Side-chain swaps in a minibinder against an arrestin-like protein

Our target is an arrestin-like N-terminal domain-containing protein from Planctomycetota, and the sequence we use may be just one domain of it.

Here is the target: MARLRTIVSHRRLSGRPAAGVKSEARVVIRFDRGGRTYFPGETLGGEYRIEGLWPEDIRAVELSVLWHTEGKGDEDLAVHHFQRIPPDDFEMHGPPTGQFETVLPNSPLSYEGVTIKLRWCVRVRVFPRRGKEVVGEAGFRLGNLPAVEASWP

The site spreads across several strands and their neighboring loops. Facing it is a helical minibinder of 91 residues.

Here is the starting design: MPKRYRLGEQEGYLYVRLRLDEFALANGIPITPENAEEVFASLSLEDQDAIVEEAERFMREFNAEFRRILGPYYTPEEADELLAEMKRLSR

This is the structural model for those sequences.
Amino acid sequence: MARLRTIVSHRRLSGRPAAGVKSEARVVIRFDRGGRTYFPGETLGGEYRIEGLWPEDIRAVELSVLWHTEGKGDEDLAVHHFQRIPPDDFEMHGPPTGQFETVLPNSPLSYEGVTIKLRWCVRVRVFPRRGKEVVGEAGFRLGNLPAVEASWP
Amino acid sequence: MPKRYRLGEQEGYLYVRLRLDEFALANGIPITPENAEEVFASLSLEDQDAIVEEAERFMREFNAEFRRILGPYYTPEEADELLAEMKRLSR
């Protein structure tokens, strides 16, 4: 993958380059701050770098600052900030890079409950002209809500 | 006759549960996955209404903001497809 959903058994059956060699393409995301905890109204900023792909082999890059829920019931996702970068912007120099910056909202806060978790991340999806997309993610925390059921005094 | 809400039957149940947890924290009410429906049912109708209304407002704002953010790039139908795809990636 940027995460693997399965481990492809590349070397067991042939001498040809395995899909794992092609999955050397990856996205590296760095935040401007060393810590990964932010508060409402603060600016989330950073950059990403795409490795293992030539700029001319990239059809598009989409960057999202998003939150999603995990737990029982329907899972939800919302996008707070979105950028789509067309191929023209990548044909200049070296590995494709970009920057992101957004003012974080008042809600929803990050939340680590037992039944429901709410998690924020920056996600970068790279769409090659050929082959499967490459995805990178970097999580961050918005706020400091404690775990509800575990924190009862 | 006014019907009280039943947790888990509201549209946007996950948002309602999130708001219930925040309410419980703010008011010092112990809440667990096992007692959440009982806790919600024990609240006044006014508090139940406020929790559900806030969750519903959140859902409306989510839909509006999602379309606003993606509108320069995608039609509404394409944005709906992108949302479904992004949810799949989050699993």

The target's strands offer hydrophobic side chains, including W67, L77, V79 and F82, along with the charged E62, R84, R123 and R125. Its loops add an acidic run, D74, E75 and D76, and a largely nonpolar patch around Y111 and I116.

Every structure here is predicted, and every verdict on binding is computed from those structures rather than measured. Each mutant is made from the best design so far, which we call the parent, and is compared with it. Swaps always refer to the binder.

We begin with Y74H and R91P together, and predicted affinity falls sharply. In the parent, the loop residue Y74 lies against the target's F82 and hydrogen bonds to its E62 and R84, while the binder's terminal R91 forms a salt bridge with target E75. Histidine offers a smaller, more polar ring, and proline has no charge. Either loss could matter, but the mutant cannot be placed reliably on the target, so its contacts are unknown.

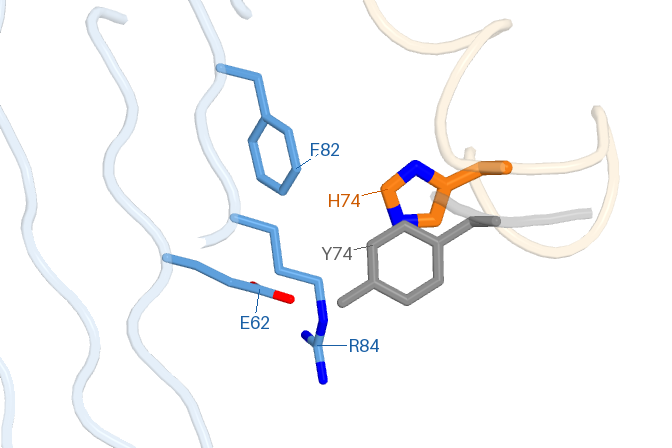
Y74H is shown with the old side chain in gray, the new one in orange, and target residues E62, F82 and R84 in blue. In every panel, a dashed line is a polar contact in that particular model; the discussion ignores those that don't recur across predictions.

Following L18F and K87H, the binder is expected to hold the target less tightly. The parent's L18, in helix 1, touches target Y111, and its K87, in helix 4, rests on target L77. Rigid rings may fit these places poorly, though without a trustworthy model of the complex, or either swap alone, we cannot divide the blame.

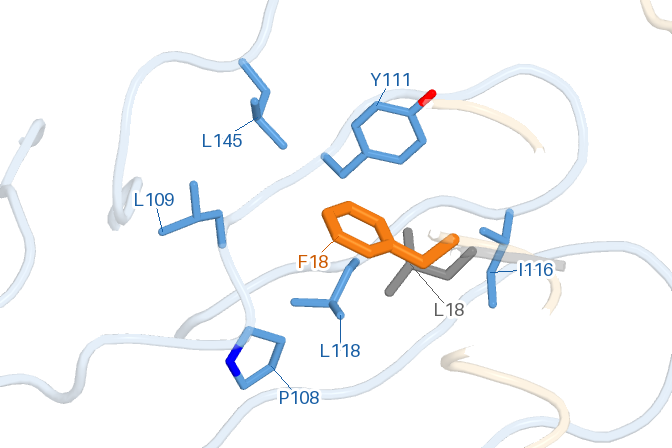
L18F is shown among target residues including Y111, I116 and L118.

The mutant carrying Y74E and L83V is classed, by prediction, as strongly affinity-reducing. Glutamate removes the ring that lies on target F82 and could bring a negative charge close to target E62. Valine shortens a helix 4 side chain that reaches target L77. Both are plausible costs, inferred from the parent because the mutant's placement is uncertain.

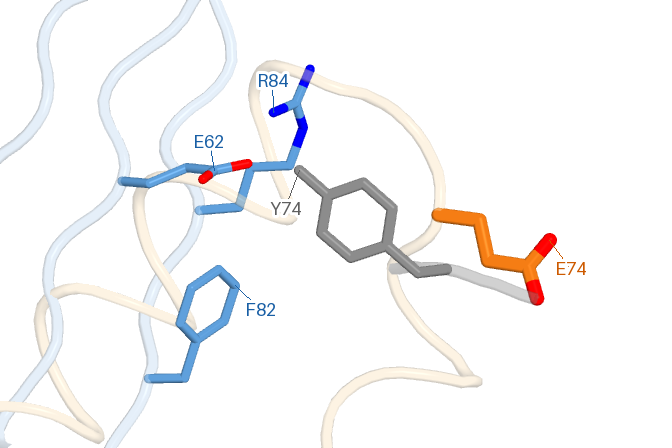
Y74E, laid onto the parent's pose, is shown with target E62, F82 and R84.

Here's what Y13R does to this binder: it leaves predicted affinity about where it was. Y13, in helix 1, has no lasting contact with the target, whereas arginine forms a salt bridge with target D74, and a few other contacts shift. The charges are complementary, but an exposed ion pair may gain little over contact with water. We keep the parent.

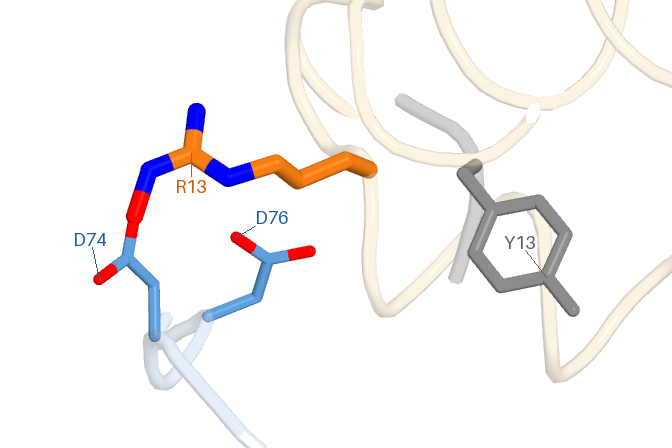
Y13R is shown with target D74 and D76.

With P30I, the binder should, by computation, bind about as tightly as the parent. Neither proline nor isoleucine at this loop position makes a steady contact. A hydrogen bond from binder D21 to target Y111 disappears at no evident cost, which suggests that it is dispensable.

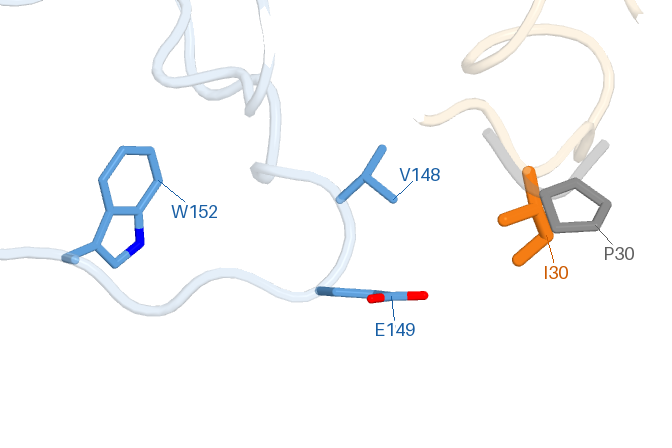
P30I is shown with target V148, E149 and W152.

Now take K87H alone, whose predicted class is affinity-reducing. No dependable complex emerges, but lysine's long, flexible chain may lie against target L77 better than histidine can, and its charge may suit the acidic loop nearby. This swap could account for the earlier loss alongside L18F, leaving the effect of that phenylalanine unresolved.

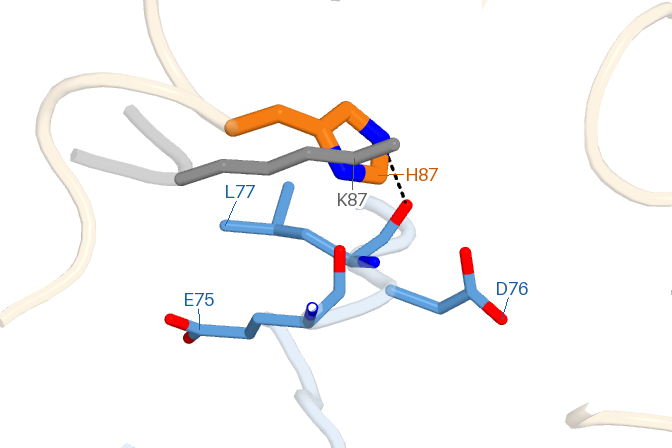
K87H is shown with target E75, D76 and L77.

Here's what L83M and K87Y do together: they lower predicted affinity. In the parent, both positions touch target L77, and where the new side chains would sit is unclear. The result fits the idea that a ring is a poor substitute for K87, although the methionine may contribute.

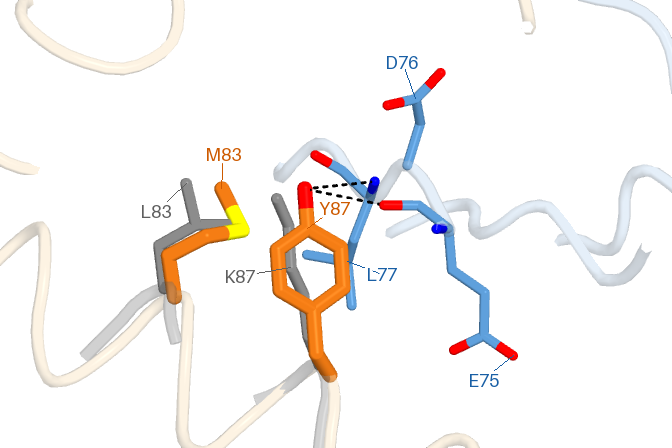
K87Y and L83M are shown with target E75, D76 and L77.

Following L70Y, the binder is predicted to bind far less tightly. L70, in helix 3, sits against target F82, and this single swap leaves the binder without a well-defined position on the target. The likely reading is that a space suited to leucine cannot take a larger ring with a polar tip.

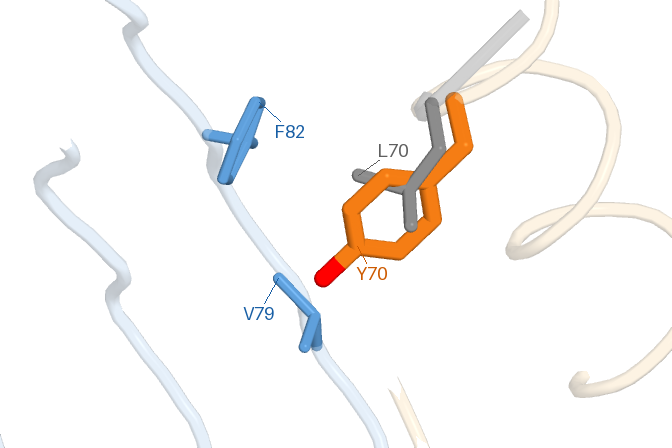
L70Y is shown with target V79 and F82.

For Y74K with K87N, the computed classification is strongly affinity-reducing. Lysine takes away the ring on target F82 and could be repelled by target R84, while asparagine may be too short and polar to cover target L77. The bound arrangement is again unresolved. Each Y74 replacement so far has fared very badly, but each has come with a second swap.

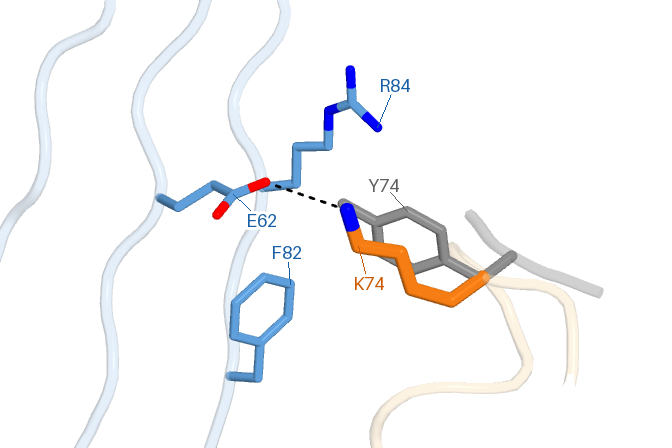
Y74K is shown with target E62, F82 and R84.

What do L18V and D21G do? They lower modelled affinity. Both helix 1 residues touch target Y111 in the parent, and D21 also hydrogen bonds to it. We have no reliable view of the new contacts, but the smaller residues probably cover less of that ring, and both are poorer helix formers than those they replace.

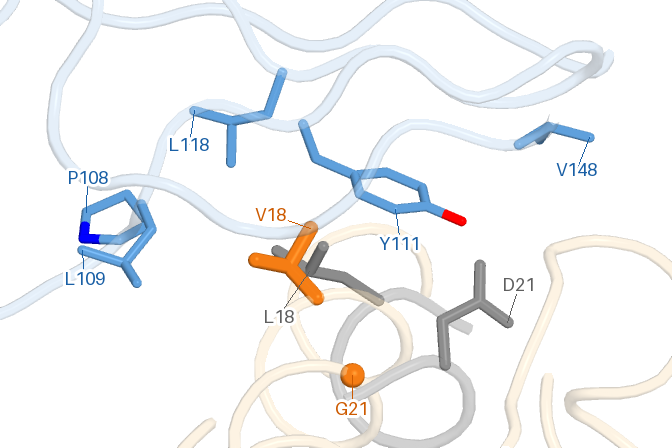
L18V and D21G are shown with target residues including P108, Y111 and L118.

Following F66S, the binder is expected to bind far more tightly. F66, in helix 3, leans on target V79, whereas serine hydrogen bonds to that residue's backbone. Elsewhere, binder M59 reaches target D76 and binder M86 reaches target F82, while binder F58 leaves target S107 and P108. Perhaps the bulky ring holds the helix away, and a small hydroxyl-bearing side chain lets it settle while satisfying a polar group on the strand. This mutant becomes the parent.

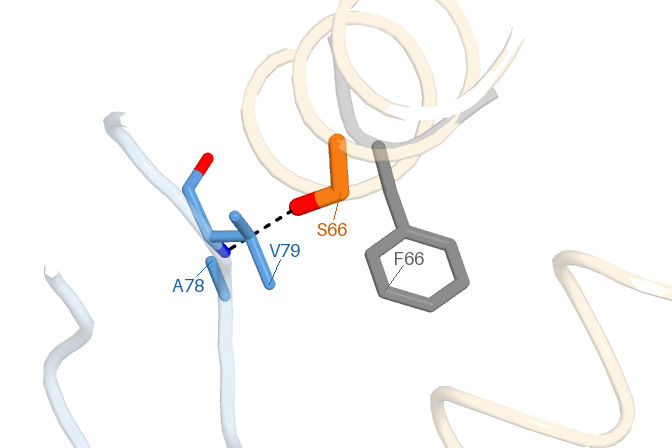
F66S is shown with target A78 and V79.

The L14G mutant is classed as affinity-enhancing in the prediction. In the current parent, L14 of helix 1 touches target T69 and I116. Glycine gives up that packing, but binder positions 13, 14 and 15 all gain backbone hydrogen bonds to target D76, and binder R17 meets target K72. Removing the side chain seems to let the main chain approach the acidic loop. We carry L14G forward with F66S.

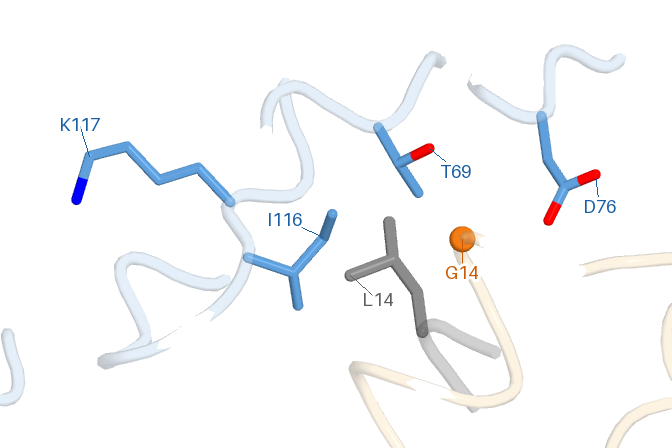
L14G is shown with target T69, D76, I116 and K117.

Here's what Y13R does on this new parent: it keeps predicted affinity essentially unchanged. Arginine retains the backbone hydrogen bond to target D76 and adds a salt bridge to target D74, while binder E22 comes against target Y111. Once more the extra ion pair brings no clear benefit, and the parent stays.

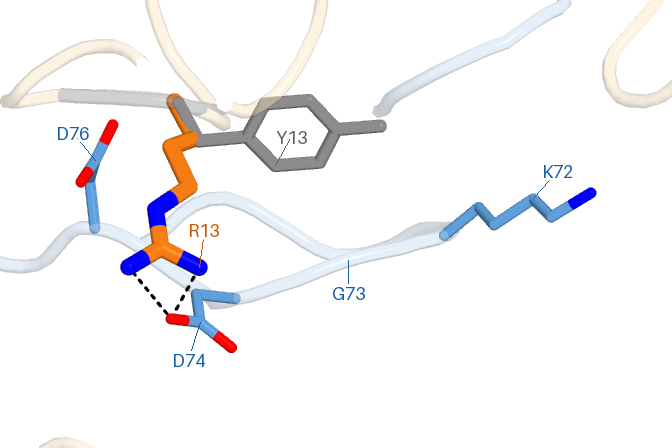
Y13R is shown with target K72, G73, D74 and D76.

After Y74F, the binder is expected to hold on about as tightly as the parent. Phenylalanine loses the hydrogen bonds to target E62 and R84, yet still lies on target F82 and also leans on R84. Set beside the histidine, glutamate and lysine mutants, this suggests that the hydrophobic ring matters more than the hydroxyl. The swap is not kept.

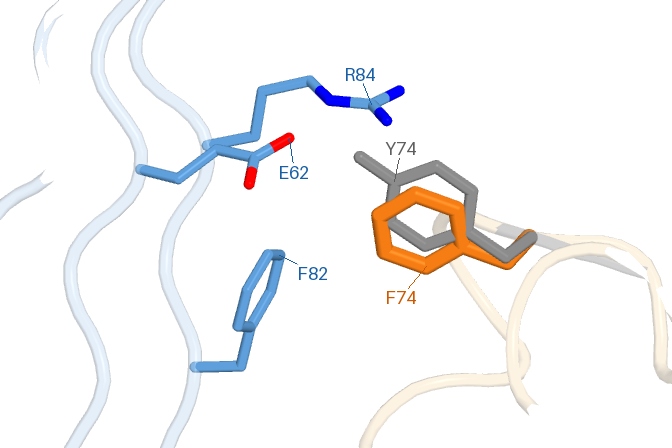
Y74F is shown with target E62, F82 and R84.

Pair Y13R with Y15L, and the predicted classification is affinity-enhancing. Arginine now forms its salt bridge with target E75. Leucine, like the tyrosine before it, touches target W67, and both positions keep their backbone hydrogen bonds to target D76. Binder E22 gains contact with target Y111, and binder K87 with target E75. Since Y13R alone is neutral on this parent, Y15L appears to make the difference, alone or in concert with arginine, perhaps by fitting more easily beside W67. Both swaps go into the parent.

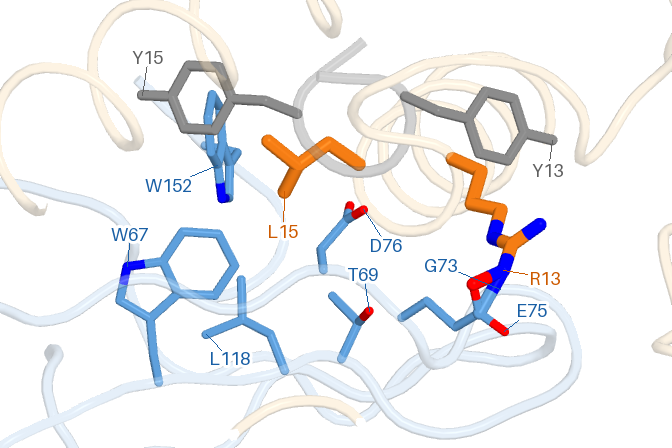
Y15L and Y13R are shown with target residues including W67, E75 and D76.

Here's what N63T and M86S do: they leave computed affinity much the same. N63, in helix 3, only grazes target L77, and threonine makes no steady contact. In helix 4, serine loses methionine's reach to target V79 and F82 but keeps the contact with target L77 and the backbone hydrogen bond to target R123. Binder R13 switches from target E75 to D74. The contacts do not clearly explain why the lost packing costs so little. Neither swap is retained.

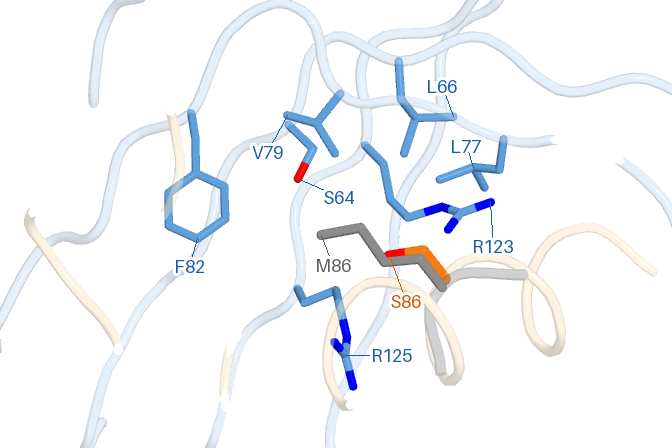
M86S is shown with target residues including L77, V79, F82 and R123.

Following L82V, predicted binding is about as tight as the parent's. The binder's L82, in helix 4, touches the target's F82, and the shorter valine loses that contact. Other binder side chains also cover this ring, which may make the leucine expendable. The parent is unchanged.

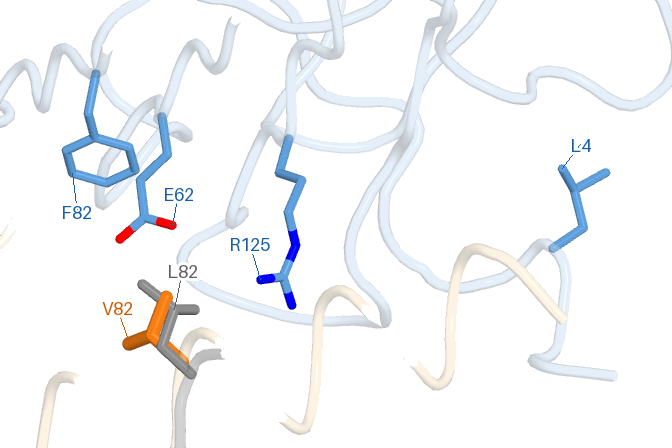
L82V is shown with target L4, E62, F82 and R125.

For F62W, the computed class is affinity-neutral. The binder's F62, in helix 3, sits against target W67, A78, S107 and P108. Tryptophan gives up S107 and reaches target H80 and P105. There seems to be room for a larger ring but no clear reward for it, so we keep phenylalanine.

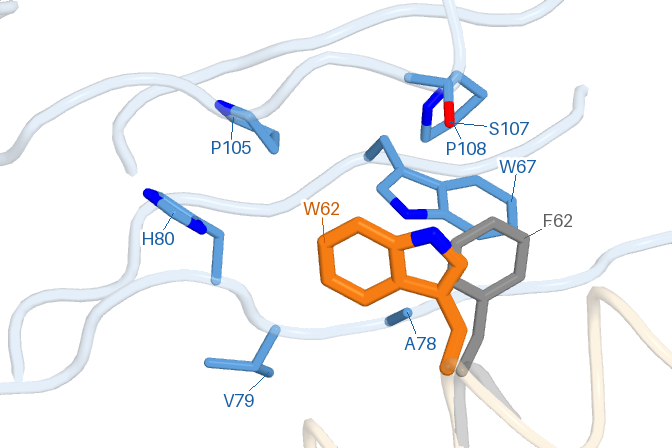
F62W is shown with target residues including W67, H80, P105 and P108.

The best design overall therefore carries Y13R, L14G, Y15L and F66S. Its predicted binding is far better than that of the start, and its interface is modelled with confidence.

Here is its sequence: MPKRYRLGEQEGRGLVRLRLDEFALANGIPITPENAEEVFASLSLEDQDAIVEEAERFMREFNAESRRILGPYYTPEEADELLAEMKRLSR

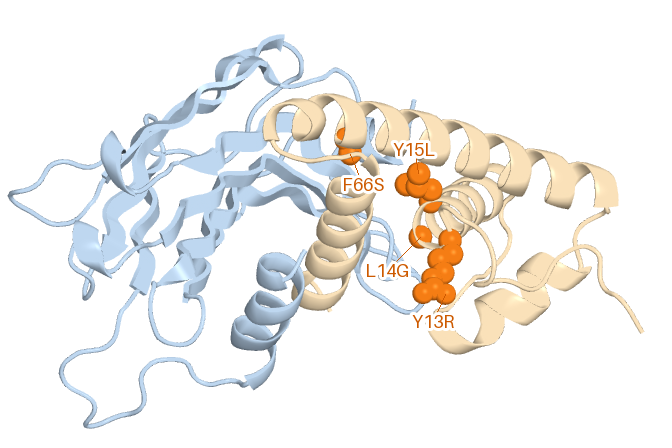
The whole final complex is shown with the target in pale blue, the binder in pale orange, and the side chains that differ from the start as orange spheres.

So what does this target want from a binder? The predictions favor small residues where they allow hydrogen bonds involving the backbone: serine at binder position 66, against target V79, and glycine at 14, beside target D76. They also favor leucine at 15, on target W67, in combination with arginine at 13 near the acidic loop, although that arginine adds little alone.

Around the target's F82, they favor leucine at binder position 70 and tyrosine or phenylalanine at 74. Against the target's L77, they favor lysine at 87. Keeping binder L18 and D21 by the target's Y111 patch looks prudent, though that evidence comes from paired swaps. Binder positions 30, 62, 63, 82 and 86 tolerate the changes tried.

The predictions argue against a bulky ring at 66, tyrosine at 70 and histidine at 87, and, less directly, against histidine or a charged residue at 74. An added contact does not reliably improve predicted affinity here, and the clearest gains come with smaller side chains that seem to let the binder fit more closely.